Q: The target is a bacterial DUF721 domain-containing protein: MAAMPASPEKHIGDAIFKLFKALGMKERFEENMALFYWDSTVGKEIARHTEPMKVNQGILFVKVDNDAWRNELTFLKHEIIQKLNEKLGKKTIEEIKFY

The starting antibody Fv, numbered sequentially along each chain, is: VH: QVQLVQSGAEVKKPGASVKVSCKAFGYTFTTHLMHWVRQAPGQGLEWVGWIGPQLGQTNYAQKFQGRVTMTRDTSISTAYMELSRLRSDDTAVYYCARYSQSRYAFDIWGQGTMVTVSS VL: DIQMTQSPSSVSASVGDRVTIACRASESVSSSLNWYQQRPGKAPQLLIYAASNLQSGVPSRFSGSGSGTDFTLTINSLQPEDFATYYCQQSSSFTYTFGGGTKLEIK

The predicted pose of the binder on its target:
């Protein structure tokens, strides 16, 4: 089966995954892919006001540029986690901290 | 007993603005996002945007950026949607809808407000 | 944005019939797919959430299935009150898109 990848994000992710796996860094790869998927997960408007910074032990840290967005994102937190983990293919993110 | 009650029908001329209200009953207004969805006559549902009730943050569909303003008054549990520079293709029923975070769905809808734009 | 395609756009059926309505997403929405019923002149009402869960008060003749990109709403033993328009809606996107609707008419 020489089928083309379904999307550029998936194709790039597969190549990066193979590199991290070869280096014995699979967990760090999964964490970095969460940062990569942020913008496409939350959409342009939310992405404009947020910056994903790092993942540490299943916690995604996201810098938010104002208090209004920070407070209101709590209504979307679990949906964001669900969407990120769907793109990652497993339950990698367990919590998001907005600061 | 949970319900959303919207303001009455409006008839407007092109170029005018309209402001629709949506009053919440039977739940704590600040615990859910409020969405607005419209439906042109004989057409399907089109998402307009949402407002966060706590601090008033908004997220609008691209199509409405620059023409829609959503606000709320938490003291009377009421959300508002204002659409400016109206044109005939803005003729629609405008619904407010409560977002259920646990269902990721619009679980309570207002009765709708007909806005007619005609010259 | 994730585009939602419903088929058919309309269907005529008789009371007692079984009706199936399809909804396809332009990319995977996992199980984050809802169905709404809109009776003529009324606001939409939540029918099914998360692909297959019936909202409270919805009769068991309604069922939803699917995941990923392909979803189905099924109405078993159609009743007079079921003649309405049905919309799918994905909740996996923060722009919340609807299908074009399927009008179910009495034959």
């Amino acid at each position: 089966m020489a089928a083309m990848p379904a999307s550029p994000e998936k194709h790039i992710g597969d190549a990066i995954f193979k590199l991290f796996k070869a280096l014995g860094m699979k967990e760090r790869f999964e964490e970095n892919m969460a940062l990569f998927y942020w913008d496409s997960t939350v959409g342009k408007e939310i992405a404009r006001h947020t910056e994903p910074m790092k993942v540490n032990q299943g916690i995604l840290f996201v810098k938010v540029d104002n208090d209004a967005w920070r407070n209101e994102l709590t209504f979307l937190k679990h949906e964001i986690i669900q969407k990120l983990n769907e793109k990652l293919g497993k339950k990698t993110i367990e919590e998001i901290k907005f600061y | 007993q949970v319900q959303l009650v919207q303001s009455g029908a409006e008839v407007k001329k092109p170029g005018a603005s309209v402001k629709v209200s949506c009053k919440a009953f039977g739940y704590t207004f600040t615990t859910h996002l409020m969405h607005w969805v419209r439906q042109a006559p004989g057409q399907g549902l089109e998402w307009v945007g949402w407002i966060g009730p706590q601090l008033g943050q908004t997220n609008y569909a691209q199509k409405f950026q620059g023409r829609v303003t959503m606000t709320r008054d938490t003291s009377i549990s009421t959300a508002y949607m204002e659409l400016s520079r109206l044109r005939s293709d803005d003729t629609a029923v405008y619904y407010c809808a409560r977002y259920s975070q646990s269902r990721y769905a619009f679980d309570i809808w207002g009765q709708g407000t007909m806005v007619t734009v005609s010259s | 944005d994730i585009q939602m395609t419903q088929s058919p756009s309309s269907v005529s059926a008789s009371v007692g019939d079984r009706v199936t309505i399809a909804c396809r997403a332009s990319e995977s929405v996992s199980s984050s797919l809802n169905w709404y019923q809109q009776r003529p002149g009324k606001a939409p009402q939540l029918l099914i959430y998360a692909a297959s869960n019936l909202q409270s008060g919805v009769p068991s003749r309604f069922s939803g299935s699917g995941s990923g990109t392909d979803f189905t709403l099924t109405i078993n033993s159609l009743q007079p009150e079921d003649f309405a328009t049905y919309y799918c809606q994905q909740s996996s996107s923060f722009t919340y898109t609807f299908g074009g609707g399927t009008k179910l008419e009495i034959k």

A: All structures and binding effects here come from computation, not measurement.

Q: In the first trial, is binding enhanced by H:p.Gln57Trp/L:p.Tyr96His, on the heavy and light chains respectively?

A: No, it is predicted to be diminished, so the start remains the current lead. H:Gln57 lies against target Ala68, Trp69 and Glu72 and hydrogen-bonds to Trp69, while L:Tyr96 only grazes the target. Tryptophan may be too bulky here, but the variant cannot be placed reliably.

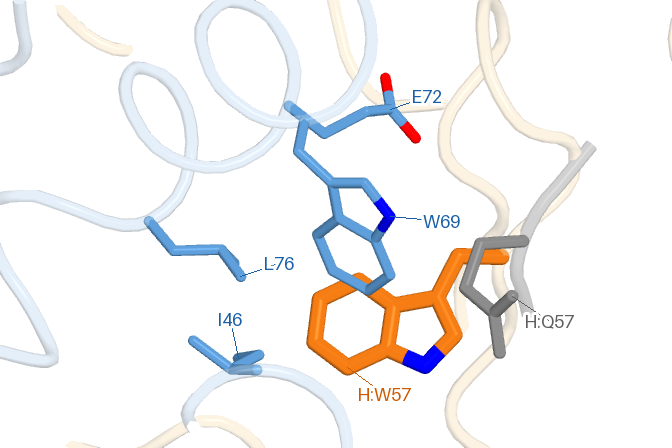
H:p.Gln57Trp near target Trp69 and Glu72, with the old binder overlaid on the new pose (old side chain gray, new orange, target blue). Only one of the repeated predictions is pictured each time, with dashes for its possible hydrogen bonds; some don't hold up in repeat predictions, and the text doesn't count them.

Q: If we swap in H:p.Pro53Arg/H:p.Gln54Asn, does the binder hold on any differently?

A: Yes, it is predicted to hold on better, and becomes the current lead. H:Arg53 keeps proline's contact with target Phe75, hydrogen-bonds to that residue's backbone, and bonds to target Glu72 through its own backbone. H:Asn54, like the glutamine, only brushes Glu72. The new bonds may outweigh two lost elsewhere, though neither substitution is isolated.

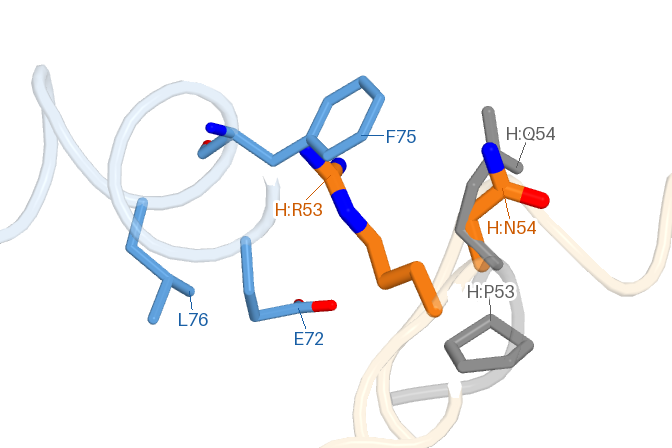
H:p.Pro53Arg/H:p.Gln54Asn, overlaid near target Glu72, Phe75 and Leu76.

Q: Verdict on H:p.Arg53Pro/H:p.Tyr104Ile?

A: Strongly detrimental in the prediction, with no dependable pose. Proline gives up the arginine's bonding groups. H:Tyr104 rests against target Glu79 and Gln82 and hydrogen-bonds to the latter, which an isoleucine side chain cannot do.

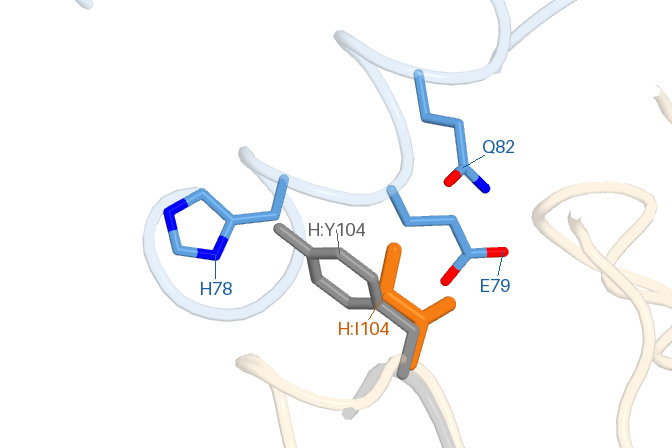
H:p.Tyr104Ile, overlaid near target His78, Glu79 and Gln82.

Q: Is H:p.Trp50Leu/H:p.Tyr104Asn a gain or a loss?

A: A large predicted loss. H:Trp50 covers target Trp69 and Leu76, and H:Tyr104 covers target Glu79 and Gln82. The new arrangement is uncertain, but smaller side chains probably cannot replace these two broad aromatic surfaces.

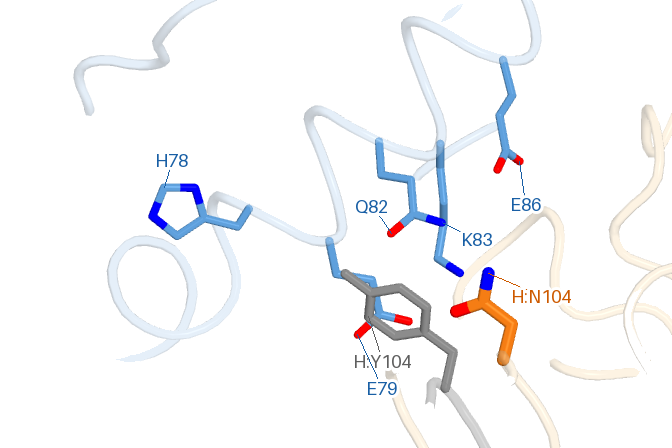
H:p.Tyr104Asn with target Glu79, Gln82 and Lys83.

Q: Is H:p.Thr31Lys/H:p.Asn54Gln worth synthesizing for tighter binding?

A: Likely so: it is predicted to bind better and becomes the current lead. Neither residue at H:31 touches the target steadily, and the restored H:Gln54 only skims target Glu72 and Phe75. Some packing is lost elsewhere, so the contacts do not explain the gain.

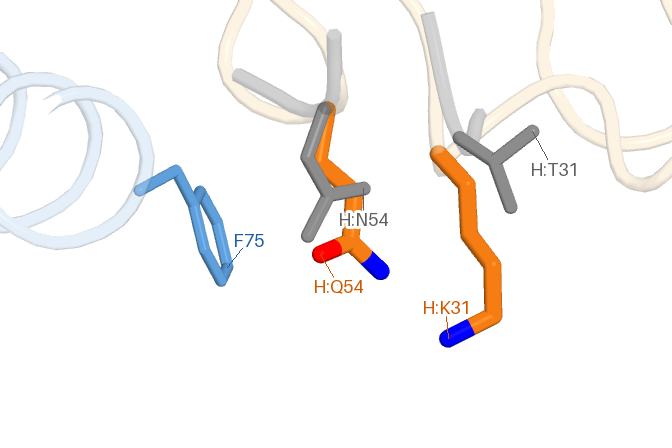
H:p.Thr31Lys/H:p.Asn54Gln with target Phe75.

Q: Does H:p.Gln54Trp/L:p.Ser30Lys reduce affinity?

A: Yes, predicted affinity falls sharply. H:Trp54 still hardly reaches target Glu72 and loses a faint touch on Phe75. L:Lys30 meets target Glu86 as serine does, with no salt bridge despite the opposite charges. These small changes leave the drop unexplained.

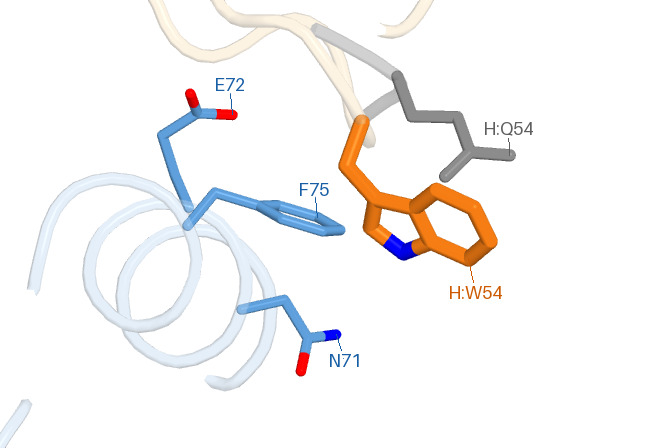
H:p.Gln54Trp with target Asn71, Glu72 and Phe75.

Q: Is binding enhanced by H:p.Tyr104Phe/L:p.Ser93Ile?

A: No, modelled binding is diminished. H:Phe104 lies against target Glu79 and Gln82 but loses tyrosine's hydrogen bond to Gln82. L:Ile93 settles against target Thr41, where serine skims Ser40 through Gly43. Although other contacts appear, losing one or both hydroxyls may cost more.

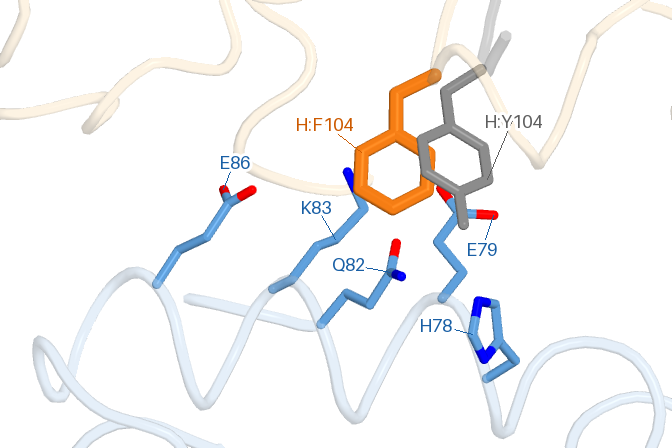
H:p.Tyr104Phe with target Glu79, Gln82 and Lys83.

Q: With H:p.Tyr104Lys/L:p.Phe94Thr, does the binder hold on differently?

A: Yes, it is expected to lose much of its hold, and its placement becomes unreliable. L:Phe94 nestles among target Val42, Ile46, Leu76, Glu79 and Ile80, a mostly hydrophobic patch that threonine is probably too small to fill. The H:Tyr104 ring disappears too.

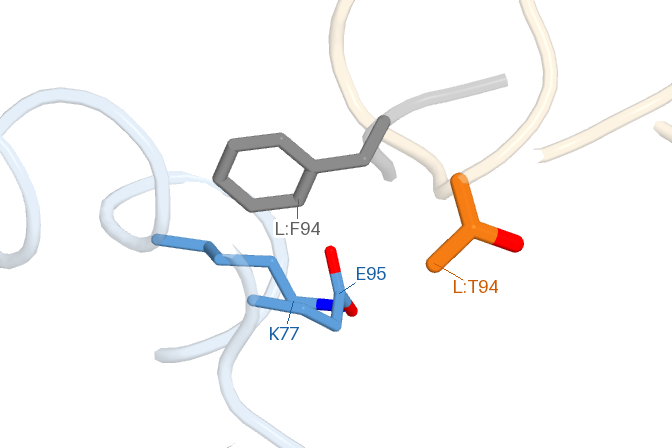
L:p.Phe94Thr, with the old binder overlaid on the new pose and target Lys77 and Glu95 drawn.

Q: Verdict on H:p.Gly52Pro/H:p.Arg53Ile?

A: Highly detrimental, as computed. H:Gly52 sits just within reach of target Glu72, and H:Arg53 bonds to target Glu72 and Phe75. A rigid proline beside a branched isoleucine may distort this loop, though no trustworthy pose shows it.

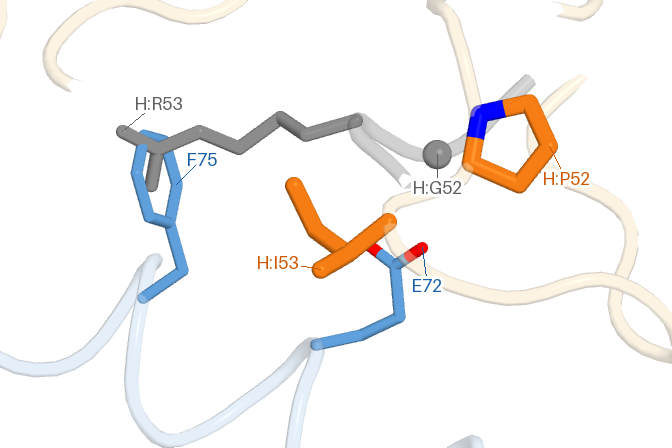
H:p.Gly52Pro/H:p.Arg53Ile with target Glu72 and Phe75.

Q: Is H:p.Gln57Ser/L:p.Phe94Tyr a gain or a loss?

A: A large loss in the model. The shorter H:Ser57 keeps target Trp69 but loses Ala68. L:Tyr94 retains phenylalanine's contacts and adds a hydrogen bond to target Glu79. That bond may not repay the cost of putting a hydroxyl among hydrophobic residues, but either substitution could be responsible.

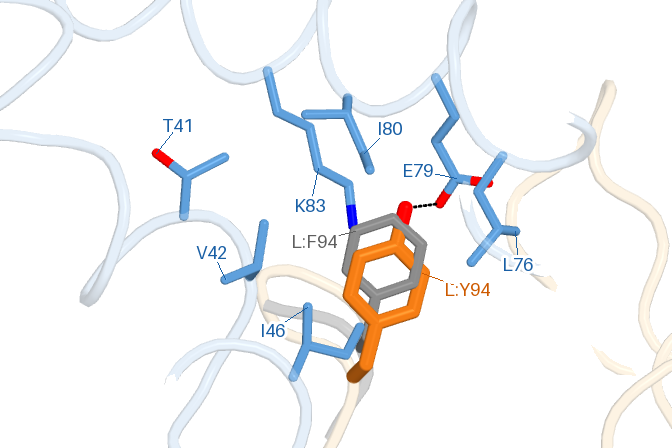
L:p.Phe94Tyr with target Val42, Ile46, Leu76, Glu79 and Ile80.

Q: Is H:p.Gly52Ala/H:p.Tyr99Phe worth making for tighter binding?

A: No, it is predicted to bind far worse, with no settled pose. Phenylalanine lacks the hydroxyl with which H:Tyr99 can bond to target Glu79, and alanine may crowd the spot where H:Gly52 approaches target Glu72.

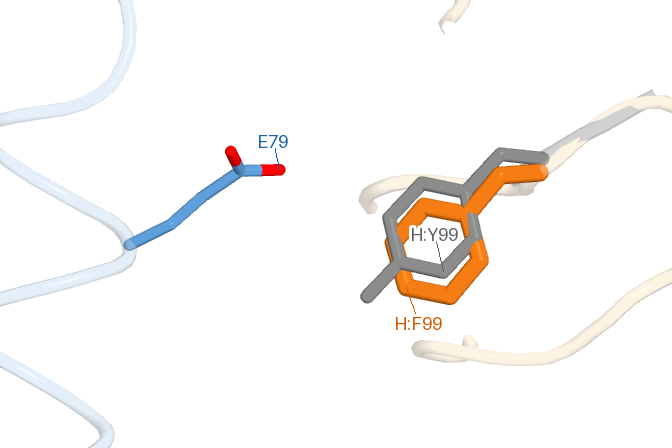
H:p.Tyr99Phe, overlaid near target Glu79.

Q: Does H:p.Arg53Pro/H:p.Tyr104Pro reduce affinity?

A: Yes, computed affinity drops steeply, and the new contacts are uncertain. Prolines cannot reproduce the side-chain bonds from H:Arg53 to target Phe75 or from H:Tyr104 to target Gln82. H:Pro104 might also bend its loop.

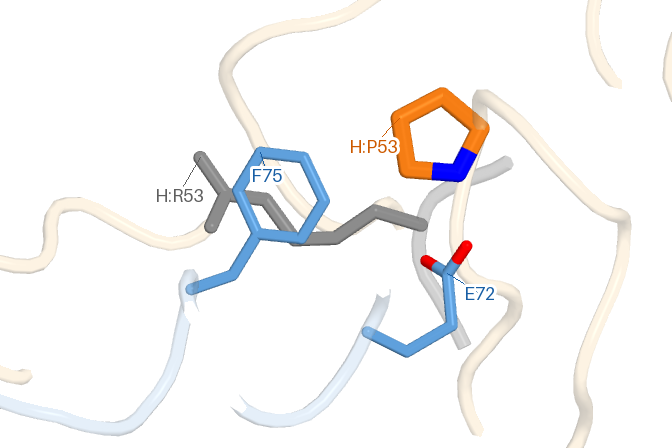
H:p.Arg53Pro with target Glu72 and Phe75.

Q: Is binding enhanced by H:p.Arg53Pro/L:p.Ser32Asn?

A: No, it is predicted to be greatly diminished. The arginine is removed again, and L:Ser32, which just reaches target Lys83 and Glu86, gives way to a larger residue. Crowding is possible, but without a reliable pose the cause stays open.

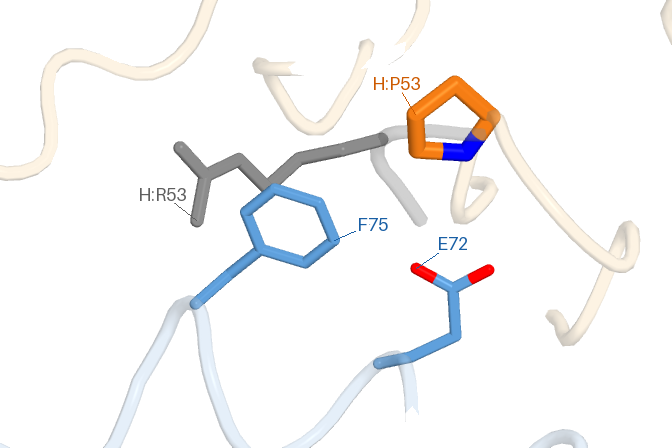
H:p.Arg53Pro beside target Glu72 and Phe75.

Q: Does swapping in L:p.Ser93Glu/L:p.Phe94Tyr change the binder's hold?

A: Yes, the predicted hold is far weaker, and no clear pose emerges. Glutamate adds bulk and charge where L:Ser93 skirts target Ser40 through Gly43, while tyrosine's hydroxyl may again suit the hydrophobic patch poorly.

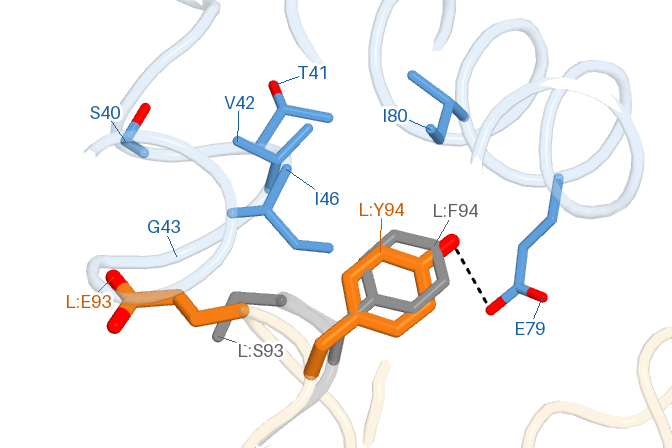
L:p.Ser93Glu/L:p.Phe94Tyr with target Ser40 through Gly43, Ile46, Glu79 and Ile80.

Q: Verdict on L:p.Ser91Glu/L:p.Phe94Tyr?

A: Severely detrimental in the model, with the binder's position in doubt. The backbone of L:Ser91 hydrogen-bonds to target Lys83, and glutamate could disturb that fit. All three variants with L:Tyr94 fare badly, which casts suspicion on it without isolating it.

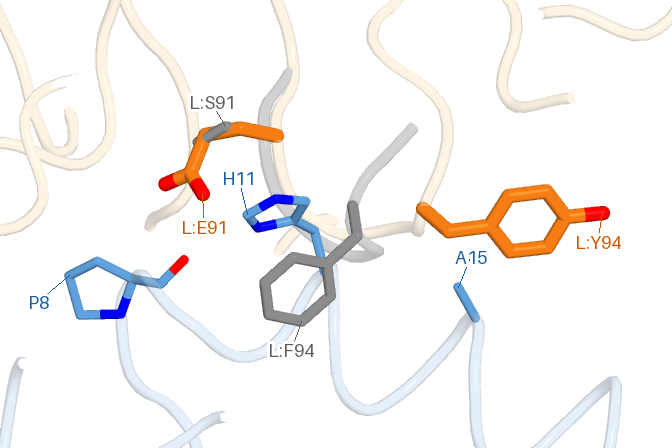
L:p.Ser91Glu/L:p.Phe94Tyr, with the old binder overlaid on the new pose and target Pro8, His11 and Ala15 drawn.

Q: Is H:p.Arg53Pro/H:p.Leu55Tyr a gain or a loss?

A: A predicted gain, making it the current lead. H:Pro53 loses the arginine's contacts, while H:Tyr55 lies against target Asn71 and Glu72, where leucine meets Ala68 and Asn71. The backbones of H:Gly56 and H:Gln57 now hydrogen-bond to target Glu72, and H:Leu33 reaches target Leu76. The loop seems to find another way to grip Glu72, which may make the arginine dispensable.

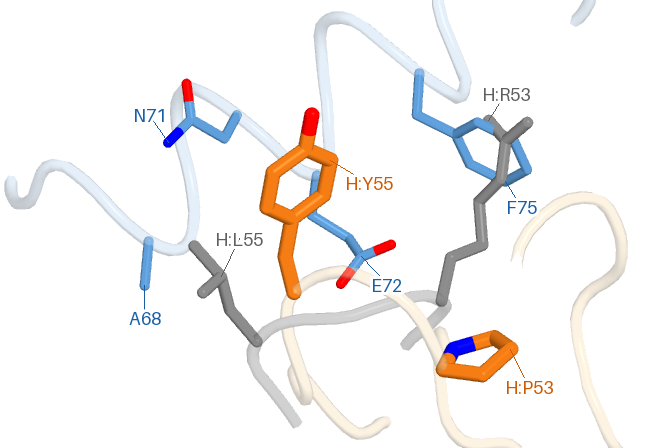
H:p.Arg53Pro/H:p.Leu55Tyr with target Ala68, Asn71, Glu72 and Phe75.

Q: Which design is best overall?

A: That last variant: VH: QVQLVQSGAEVKKPGASVKVSCKAFGYTFTKHLMHWVRQAPGQGLEWVGWIGPQYGQTNYAQKFQGRVTMTRDTSISTAYMELSRLRSDDTAVYYCARYSQSRYAFDIWGQGTMVTVSS VL: DIQMTQSPSSVSASVGDRVTIACRASESVSSSLNWYQQRPGKAPQLLIYAASNLQSGVPSRFSGSGSGTDFTLTINSLQPEDFATYYCQQSSSFTYTFGGGTKLEIK

It has a confidently modelled interface and is predicted to bind far better than the start. Since H:53 and H:54 return to their original residues, its net change is H:p.Thr31Lys/H:p.Leu55Tyr.

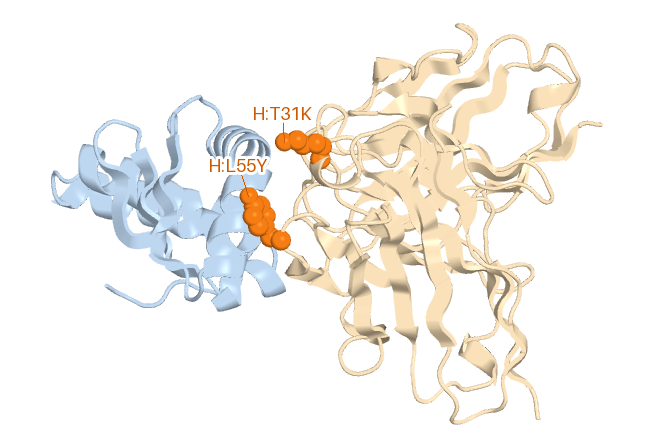
The final complex, with the target pale blue, the binder pale orange and side chains that differ from the start as orange spheres.

Q: What does this target want from a binder?

A: The predictions favor aromatic side chains against its helices, with hydroxyls at polar sites. That means phenylalanine at L:94 for the patch around target Val42, Ile46, Leu76 and Ile80, and tryptophan at H:50 for target Trp69 and Leu76. Tyrosines at H:99 and H:104 supply hydrogen bonds to target Glu79 and Gln82. Around target Glu72, the favored loop combines H:Tyr55 with backbone bonds from H:Gly56 and H:Gln57, and it accommodates H:Pro53.

Because the substitutions come in pairs, warnings about single positions are inferences. The predictions argue against making L:94 smaller or more polar, removing either tyrosine hydroxyl at H:99 or H:104, enlarging H:Gly52, replacing H:Gln57, or putting larger residues in place of the light chain's interface serines.